# Interface edits in a minibinder against an Acidobacteriaceae sulfurtransferase

The binder covered a largely hydrophobic surface on a rhodanese-related sulfurtransferase from Acidobacteriaceae. There, helices, a strand and adjoining loops presented aromatic, aliphatic and proline side chains alongside several polar ones.

Target sequence: MDNFTWLESWYQKHCNGTWEHQFGITIETVDNPGWHVAIDLNDTPYAILPNYQILNESNGDSDWIRCNCIDGRFQGYGDPSKLGRIIQIFRTWIENF

Starting 63-residue binder: SIKGEEAKEFLRRLREVFPKRTEEVLEKLGIDPEDEGYDFDVDIILDVDNNSLDIKATAHKKQ

This is the structural model for those sequences.
Amino acid sequence: MDNFTWLESWYQKHCNGTWEHQFGITIETVDNPGWHVAIDLNDTPYAILPNYQILNESNGDSDWIRCNCIDGRFQGYGDPSKLGRIIQIFRTWIENF
Amino acid sequence: SIKGEEAKEFLRRLREVFPKRTEEVLEKLGIDPEDEGYDFDVDIILDVDNNSLDIKATAHKKQ
């Protein structure tokens, strides 16, 4: 399953009539330029994990990515080419505990 | 790295939700994470290209 379809399925699974009205997924551009992906983990097992910097890598202004999990929220930032990689990192984080 | 009391708390939470993963981590550690004679570090290491995650705990004897 490709990572975009996986993310759709993950979101659909968490839509229970309540969660999706307070929480959700944000994908937006930032003025760096780049991407910001935020995914709320409320009511999942991953919400109880401590704050963690998952990775922070930079090879200049056109090749950078940063992902963390802070206060029950996954956040990924990356240059304009990194949206798919951010989603892949989130999937790896979620699937392998 | 997660350090000190946060590392202990992380291992406790991990045991509650992911007990099999936690047993693997603690077997390699070899020291009771509640042992007050030690400090602990926990690292979470992603291998995104191979879709894998490893959790490594290390212990350091208190002086």
């Amino acid at each position: 399953m490709d990572n975009f379809t996986w993310l759709e399925s993950w979101y659909q699974k968490h839509c229970n009539g309540t969660w999706e009205h307070q929480f959700g997924i944000t994908i937006e551009t930032v003025d760096n330029p780049g991407w910001h992906v935020a995914i709320d983990l409320n009511d999942t097992p991953y919400a109880i994990l401590p704050n963690y910097q998952i990775l922070n890598e930079s090879n200049g202004d056109s090749d950078w990515i940063r992902c963390n999990c802070i206060d029950g929220r996954f956040q990924g930032y990356g240059d304009p080419s990194k949206l798919g990689r951010i989603i892949q990192i989130f999937r790896t984080w979620i699937e392998n505990f | 790295s997660i350090k000190g009391e946060e590392a202990k708390e992380f291992l406790r939470r991990l045991r509650e939700v992911f007990p099999k993963r936690t047993e693997e981590v603690l077997e390699k550690l070899g020291i009771d994470p509640e042992d007050e004679g030690y400090d602990f570090d926990v690292d979470i290491i992603l291998d995104v290209d191979n879709n894998s995650l490893d959790i490594k705990a290390t212990a350091h004897k208190k002086q």

The binder's first helix and the following loop lay against target P45, Y46, I48, L49 and P50. Its two strands covered target Y52, I54, T92, W93, N96 and F97, and the loop between them reached target R85, Q88 and I89.

All structures were predicted, and every effect reflects a computed interface score rather than a measurement. Each candidate was compared with the template, the best design up to that point. Residues belong to the binder unless marked as the target's.

## 1. V17I, I44V, D49S

The candidate carrying V17I, I44V and D49S scored far below the starting template. In the template, V17 on the first helix touched target P45 and I48, I44 on the first strand met target Y52 and W93, and loop residue D49 formed a salt bridge with target R85. The edited binder could not be placed reliably, and the loss could not be assigned to one edit.

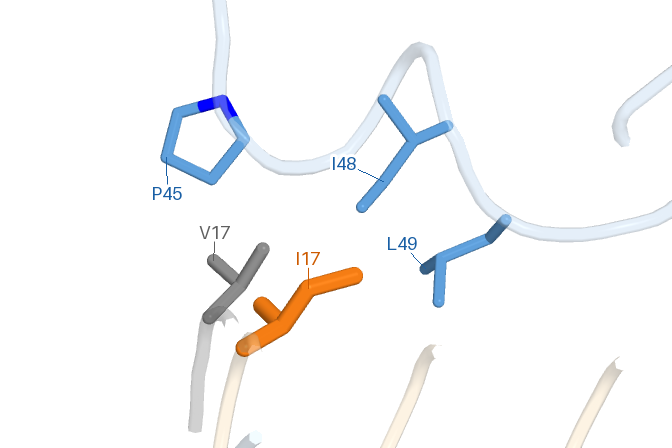
V17I overlaid on the template's pose near target P45, I48 and L49, with the old side chain gray, the new one orange and target residues blue. The close-ups each come from a single predicted structure, whose polar contacts are dashed; the text goes by what most predictions agree on, which may be fewer bonds.

## 2. V42D, D49Y

With V42D and D49Y, predicted binding was much weaker. V42, on the first strand, had only grazed target Y52. The edits put a charge there and replaced the salt-bridging aspartate with a bulky ring. Either could have been disruptive, but no dependable complex emerged to distinguish them.

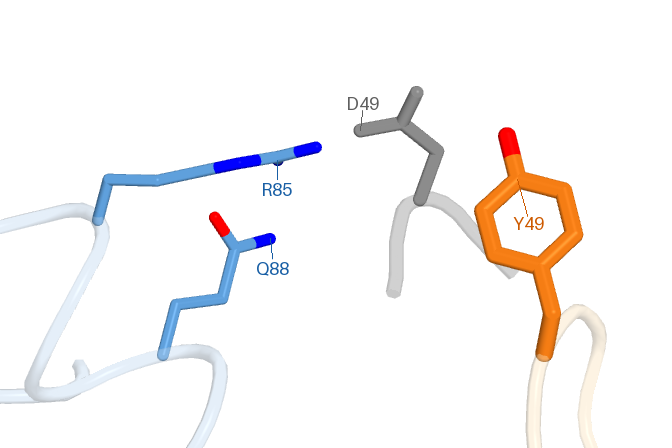
D49Y superimposed on the template's pose beside target R85 and Q88.

## 3. F18L

F18L, in the loop after the first helix, was computed to be unfavorable. Phenylalanine had spanned target P45, Y46 and F97, whereas leucine reached only the last. Nearby, R13, V17 and R21 lost their packing against target I48, P45 and F97, respectively. The broad ring probably helped seat this whole segment.

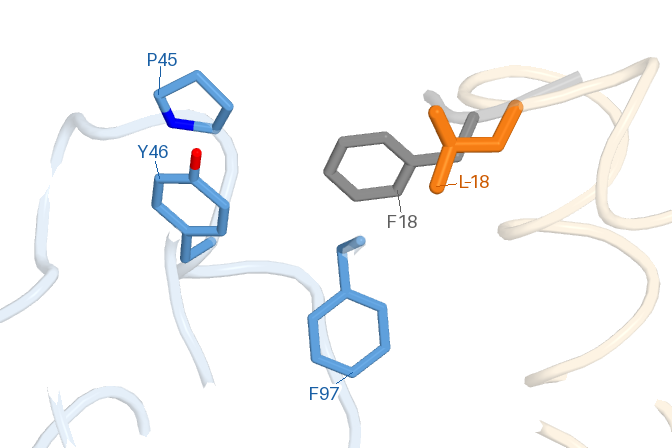
F18L among target P45, Y46 and F97.

## 4. L14Y, I44V, L53M

The combination of L14Y, I44V and L53M was inferior by the score. Y14 on the first helix rested against target F97, which leucine had only brushed. V44 kept the backbone hydrogen bond to target Y52 and the same packing partners, and M53 on the second strand still met target W93, N96 and F97. These contacts did not explain the decline.

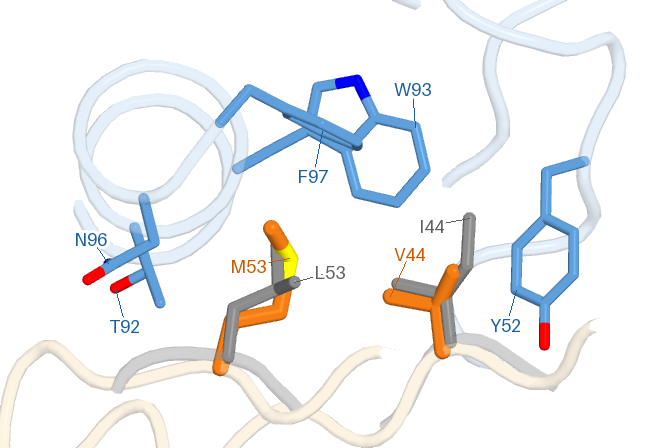
L53M and I44V with target Y52, W93, N96 and F97.

## 5. D49F

D49F alone gave much lower predicted affinity. It removed the carboxylate that paired with target R85, and the binder's position became uncertain. Losing that pairing may have contributed, but a large hydrophobic ring may also have been a poor fit beside the polar target residues R85 and Q88.

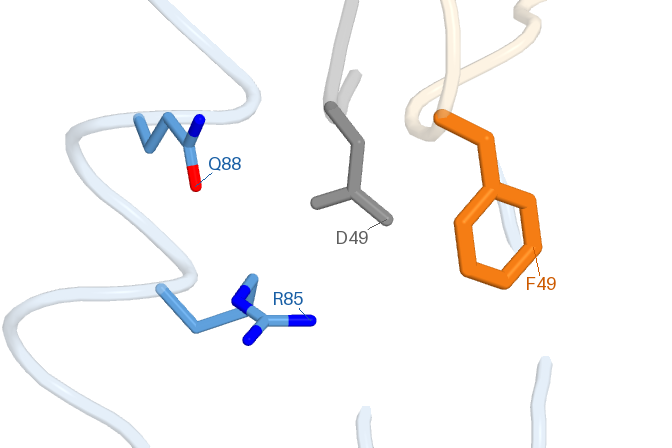
D49F next to target R85 and Q88.

## 6. L46W, D49E

Together, L46W and D49E scored far below the template. L46 on the first strand had nestled against target I54, T92 and W93, where tryptophan may have been too large. Glutamate preserved the charge at position 49 but lengthened its reach. Without a credible bound arrangement, neither effect could be examined.

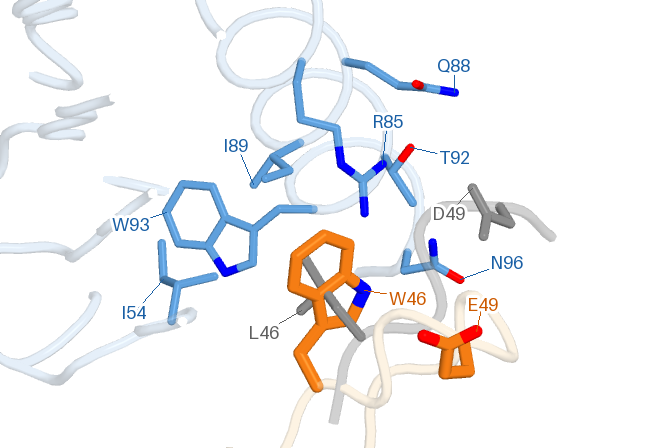
L46W and D49E with target I54, R85, T92 and W93.

## 7. F18M

Predicted binding was weaker with F18M. Like leucine, methionine retained target F97 but gave up target P45 and Y46. F10 gained contact with target F97, while R21 stopped packing there and V17 lost target P45. A flexible hydrophobic chain apparently could not replace the flat aromatic surface.

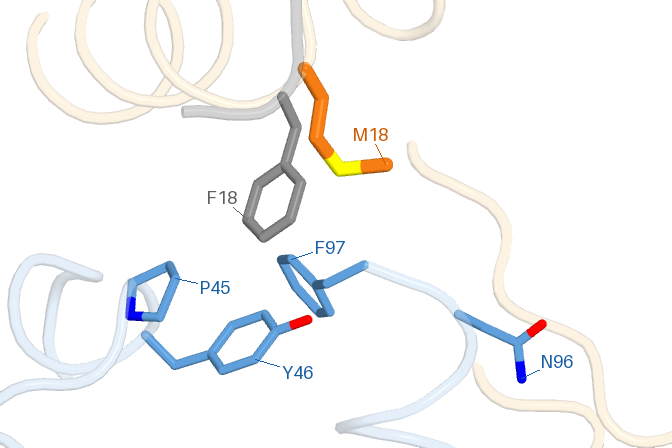
F18M near target P45, Y46, N96 and F97.

## 8. I44M

I44M scored above the template and was carried forward. Methionine preserved isoleucine's backbone hydrogen bond to target Y52 and its packing against target Y52 and W93, then added target P50 and F97. The longer, unbranched side chain probably filled the hydrophobic space among these rings more completely.

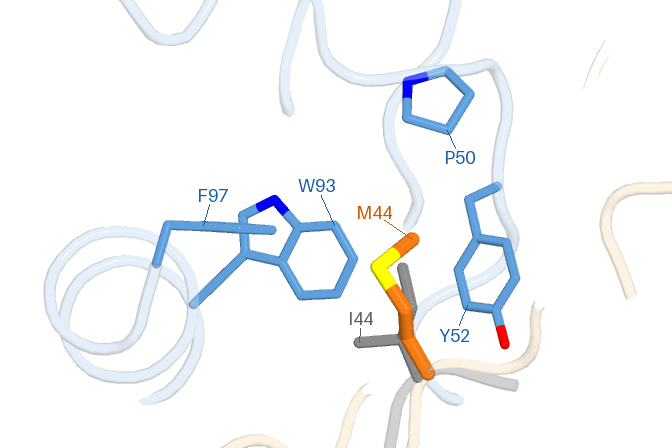
I44M among target P50, Y52, W93 and F97.

## 9. F10E, R13W, L46Y

The set F10E, R13W and L46Y was computed to be strongly unfavorable relative to the new template. On the first helix, F10 had covered target I48, L49 and P50, and R13 had leaned on target I48. No reliable pose was obtained. A charge facing that nonpolar patch was a plausible cause, as was crowding by rings at positions 13 and 46.

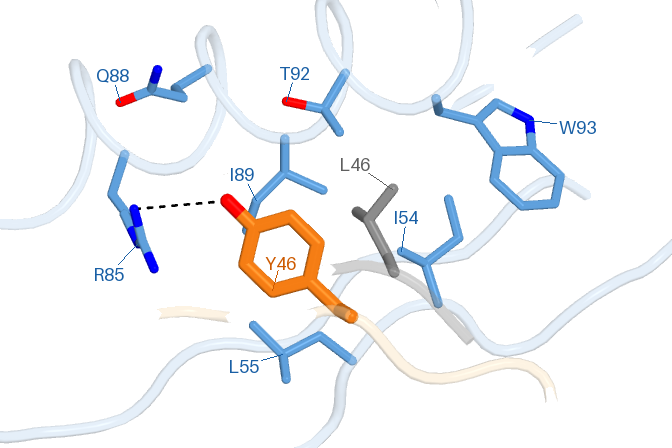
L46Y with surrounding target residues, including I54, T92 and W93.

## 10. S1W, I2R

The N-terminal edits S1W and I2R lowered predicted affinity sharply. W1 found no stable partner. R2 kept isoleucine's contact with target Y52 but traded packing against target P50 for a hydrogen bond to the backbone of target N51. Although D43 gained a hydrogen bond to target Y52, F10, R13 and F18 lost target L49, I48 and P45, respectively. The new polar bonds seemingly did not repay the lost packing.

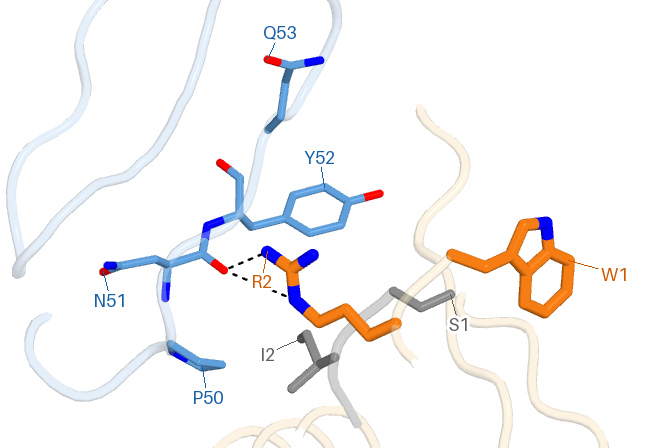
I2R and S1W beside target P50, N51, Y52 and Q53.

## 11. S1K, R13G, F18L

A candidate with S1K, R13G and F18L was far inferior by the score. It had no well-defined position on the target. Glycine removed the side chain that met target I48 and may have loosened the first helix. F18L had already been unfavorable alone, though its share here was unknown.

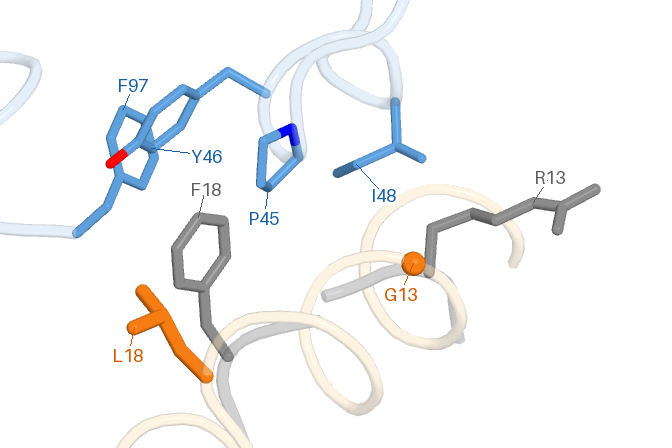
F18L and R13G with target P45, Y46, I48 and F97.

## 12. I31V, M44L, L46P

Predicted binding became much weaker after I31V, M44L and L46P. Loop residue I31 had made no lasting target contact, but M44 and L46 both lay against target W93. Leucine shortened the reach at position 44, and proline, lacking a backbone NH, may have distorted the strand. The complex was too uncertain to confirm either idea.

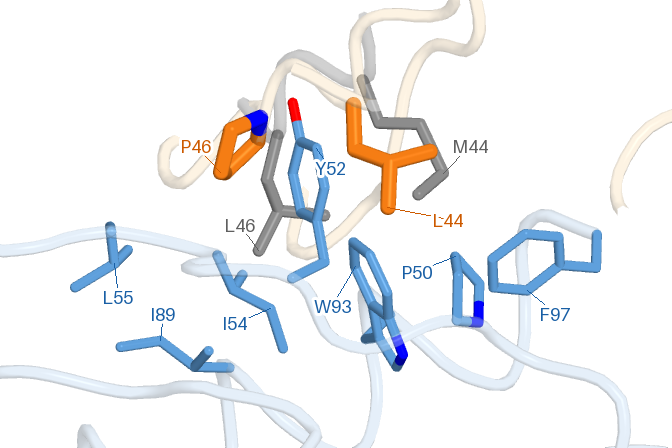
M44L and L46P overlaid on the template's pose near target P50, Y52, I54, W93 and F97.

## 13. R21K, G37S

R21K with G37S was computed to be favorable, and both edits entered the template. On the second helix, lysine reproduced arginine's hydrogen bond to the backbone of target N96 and its packing against target F97. Loop position 37 had no persistent target contact before or after. The contacts therefore left the gain unexplained, and neither edit could be credited alone.

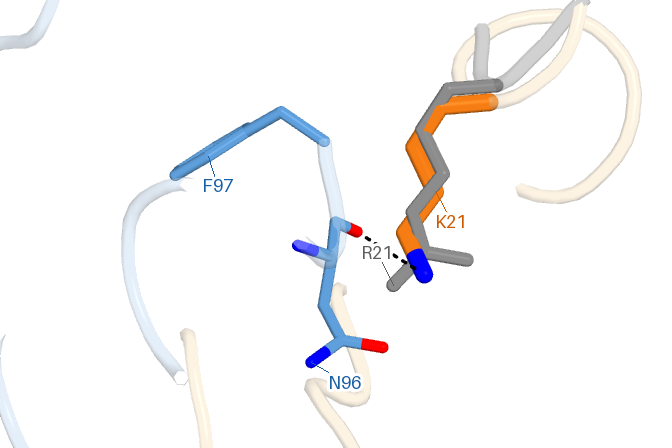
R21K beside target N96 and F97.

## 14. F10L, M44F, D49S

Predicted affinity was higher with F10L, M44F and D49S, and all three were retained. F44 kept target P50, Y52 and F97 and added target L49, while giving up target W93 and the backbone hydrogen bond to target Y52. The smaller L10 touched only target P50. L14 switched from target F97 to target I48, V48 lost target I89, and L53 lost target W93.

Removing one ring at position 10 may have made room for another at 44, although the edits were not separated. S49 made no consistent contact, so the salt bridge to target R85 was dispensable in this setting.

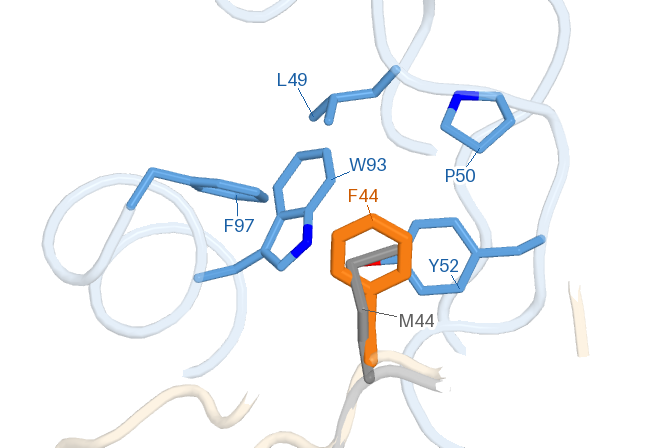
M44F among target L49, P50, Y52, W93 and F97.

## 15. R13K, K21R, F44I

R13K, K21R and F44I produced a candidate that scored far below the updated template. Its placement was unreliable. Two edits restored starting residues, but isoleucine was now paired with L10 rather than F10. With neither ring present, the surface around target L49 and P50 may have been underfilled, although the lysine and arginine exchanges could also have mattered.

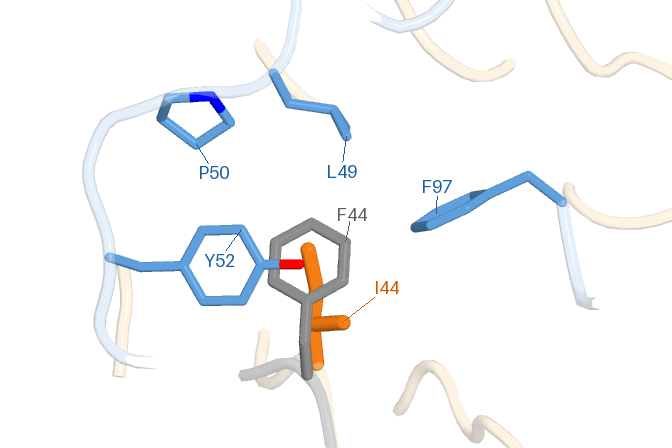
F44I with target L49, P50, Y52 and F97.

## 16. F18M, K21N

The pair F18M and K21N was markedly inferior by the score. M18 again reached only target F97, and the shorter N21 lost lysine's contacts with target N96 and F97. Elsewhere, a restored backbone hydrogen bond from F44 to target Y52 was among several gains, but binder N51 lost a hydrogen bond to target N96 and I55 left target F97. A looser hold on the target's C-terminus probably contributed.

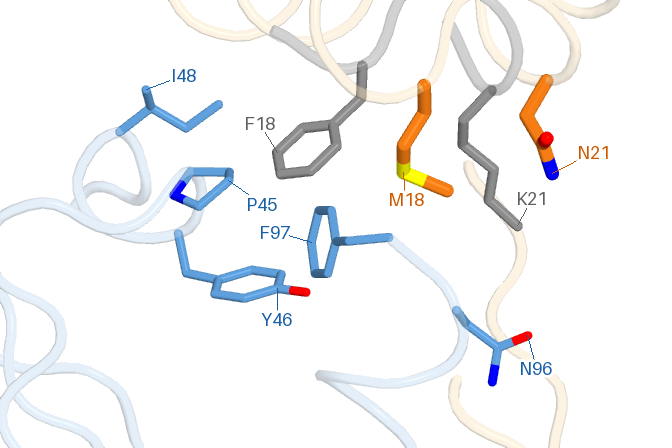
F18M and K21N near target P45, Y46, N96 and F97.

## 17. R13Y, V48L

R13Y and V48L greatly weakened predicted binding. Y13 kept target I48 and added a hydrogen bond to the backbone of target P45. In the loop between the strands, L48 added target I89 and T92 and a backbone hydrogen bond to target Q88. However, L14, F44 and L46 lost target I48, L49 and W93, respectively, with L14 and F44 finding other contacts. The local gains may have displaced the central packing, but the contacts gave no clear explanation.

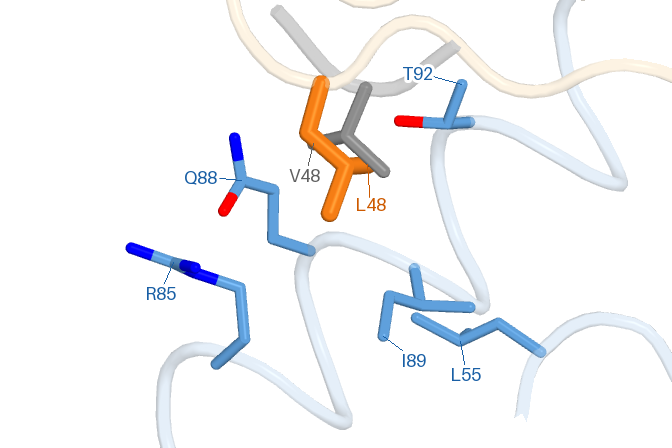
V48L beside target L55, R85, Q88, I89 and T92.

## 18. I2R, F44K

Combining I2R with F44K was computed to be highly unfavorable. I2 had touched target P50, and F44 had occupied the patch formed by target L49, P50, Y52 and F97. No trustworthy pose remained. Burying a lysine charge there would probably be costly, though I2R had also appeared in an earlier low-scoring candidate.

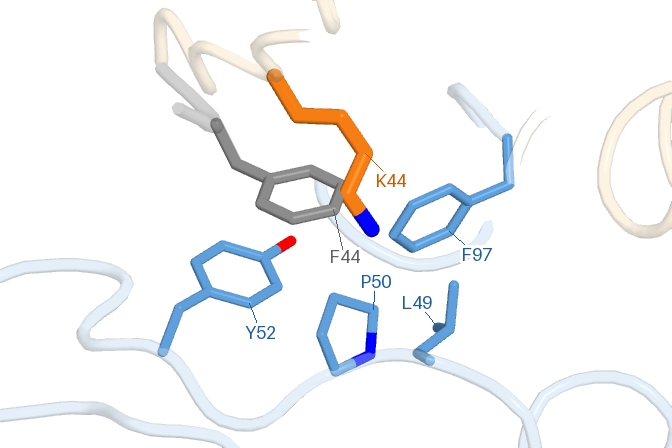
F44K among target L49, P50, Y52 and F97.

## 19. L10M

The single edit L10M scored far below the template. Leucine had rested on target P50, whereas the methionine variant could not be positioned with confidence. Because both phenylalanine and leucine had served here in templates, methionine's flexibility may have been the problem, but this one contact did not account for so large a drop.

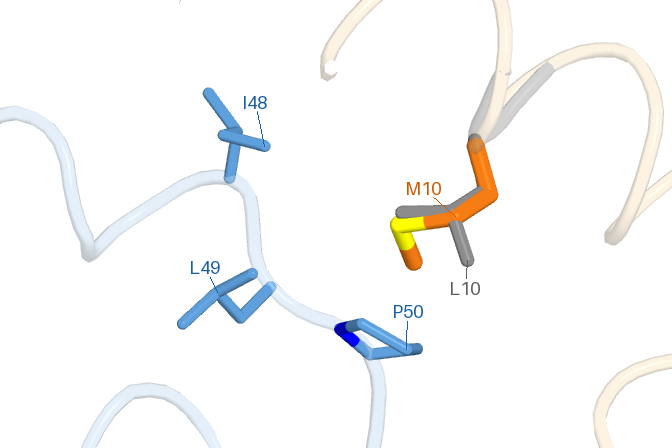
L10M superimposed on the template's pose near target I48, L49 and P50.

## Resulting design and target preferences

Candidate 14 was the best design overall. It scored far above the start, had a confidently predicted interface, and carried F10L, R21K, G37S, I44F (by way of methionine) and D49S.

Final sequence: SIKGEEAKELLRRLREVFPKKTEEVLEKLGIDPEDESYDFDVDFILDVSNNSLDIKATAHKKQ

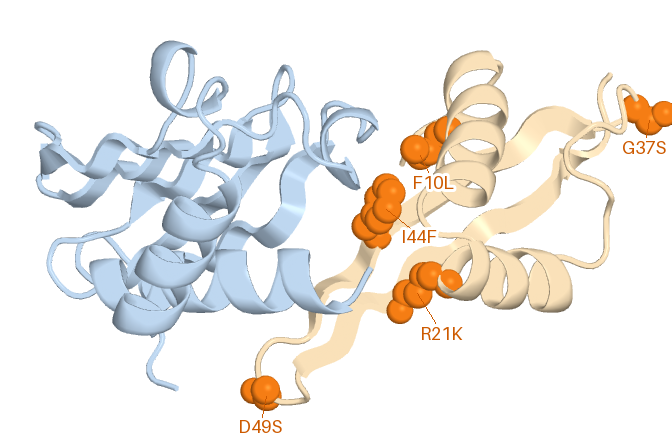
The whole final complex, with the target pale blue, the binder pale orange and side chains that differ from the start as orange spheres.

The predictions favored a large hydrophobic residue at binder position 44, facing target P50, Y52 and F97. Methionine improved on isoleucine by itself, and phenylalanine did well alongside L10 and S49. They also favored phenylalanine over leucine or methionine at position 18, where it bridged target P45, Y46 and F97.

Around these positions, the best design placed I2 and L10 on target P50, R13, L14 and V17 on target I48, and L46 against target I54, T92 and W93. The aliphatic L53 and I55 covered target F97, while the long, basic K21 and the polar N51 hydrogen-bonded to target N96. A salt bridge to target R85 was not required.

Single edits argued against methionine at position 10 and phenylalanine at 49. Combined edits suggested, less firmly, avoiding charges at 2, 10 and 44, aromatic residues or proline at 46, and replacement of R13. Overall, the predictions favored well-fitted hydrophobic packing over simply adding bulk or hydrogen bonds.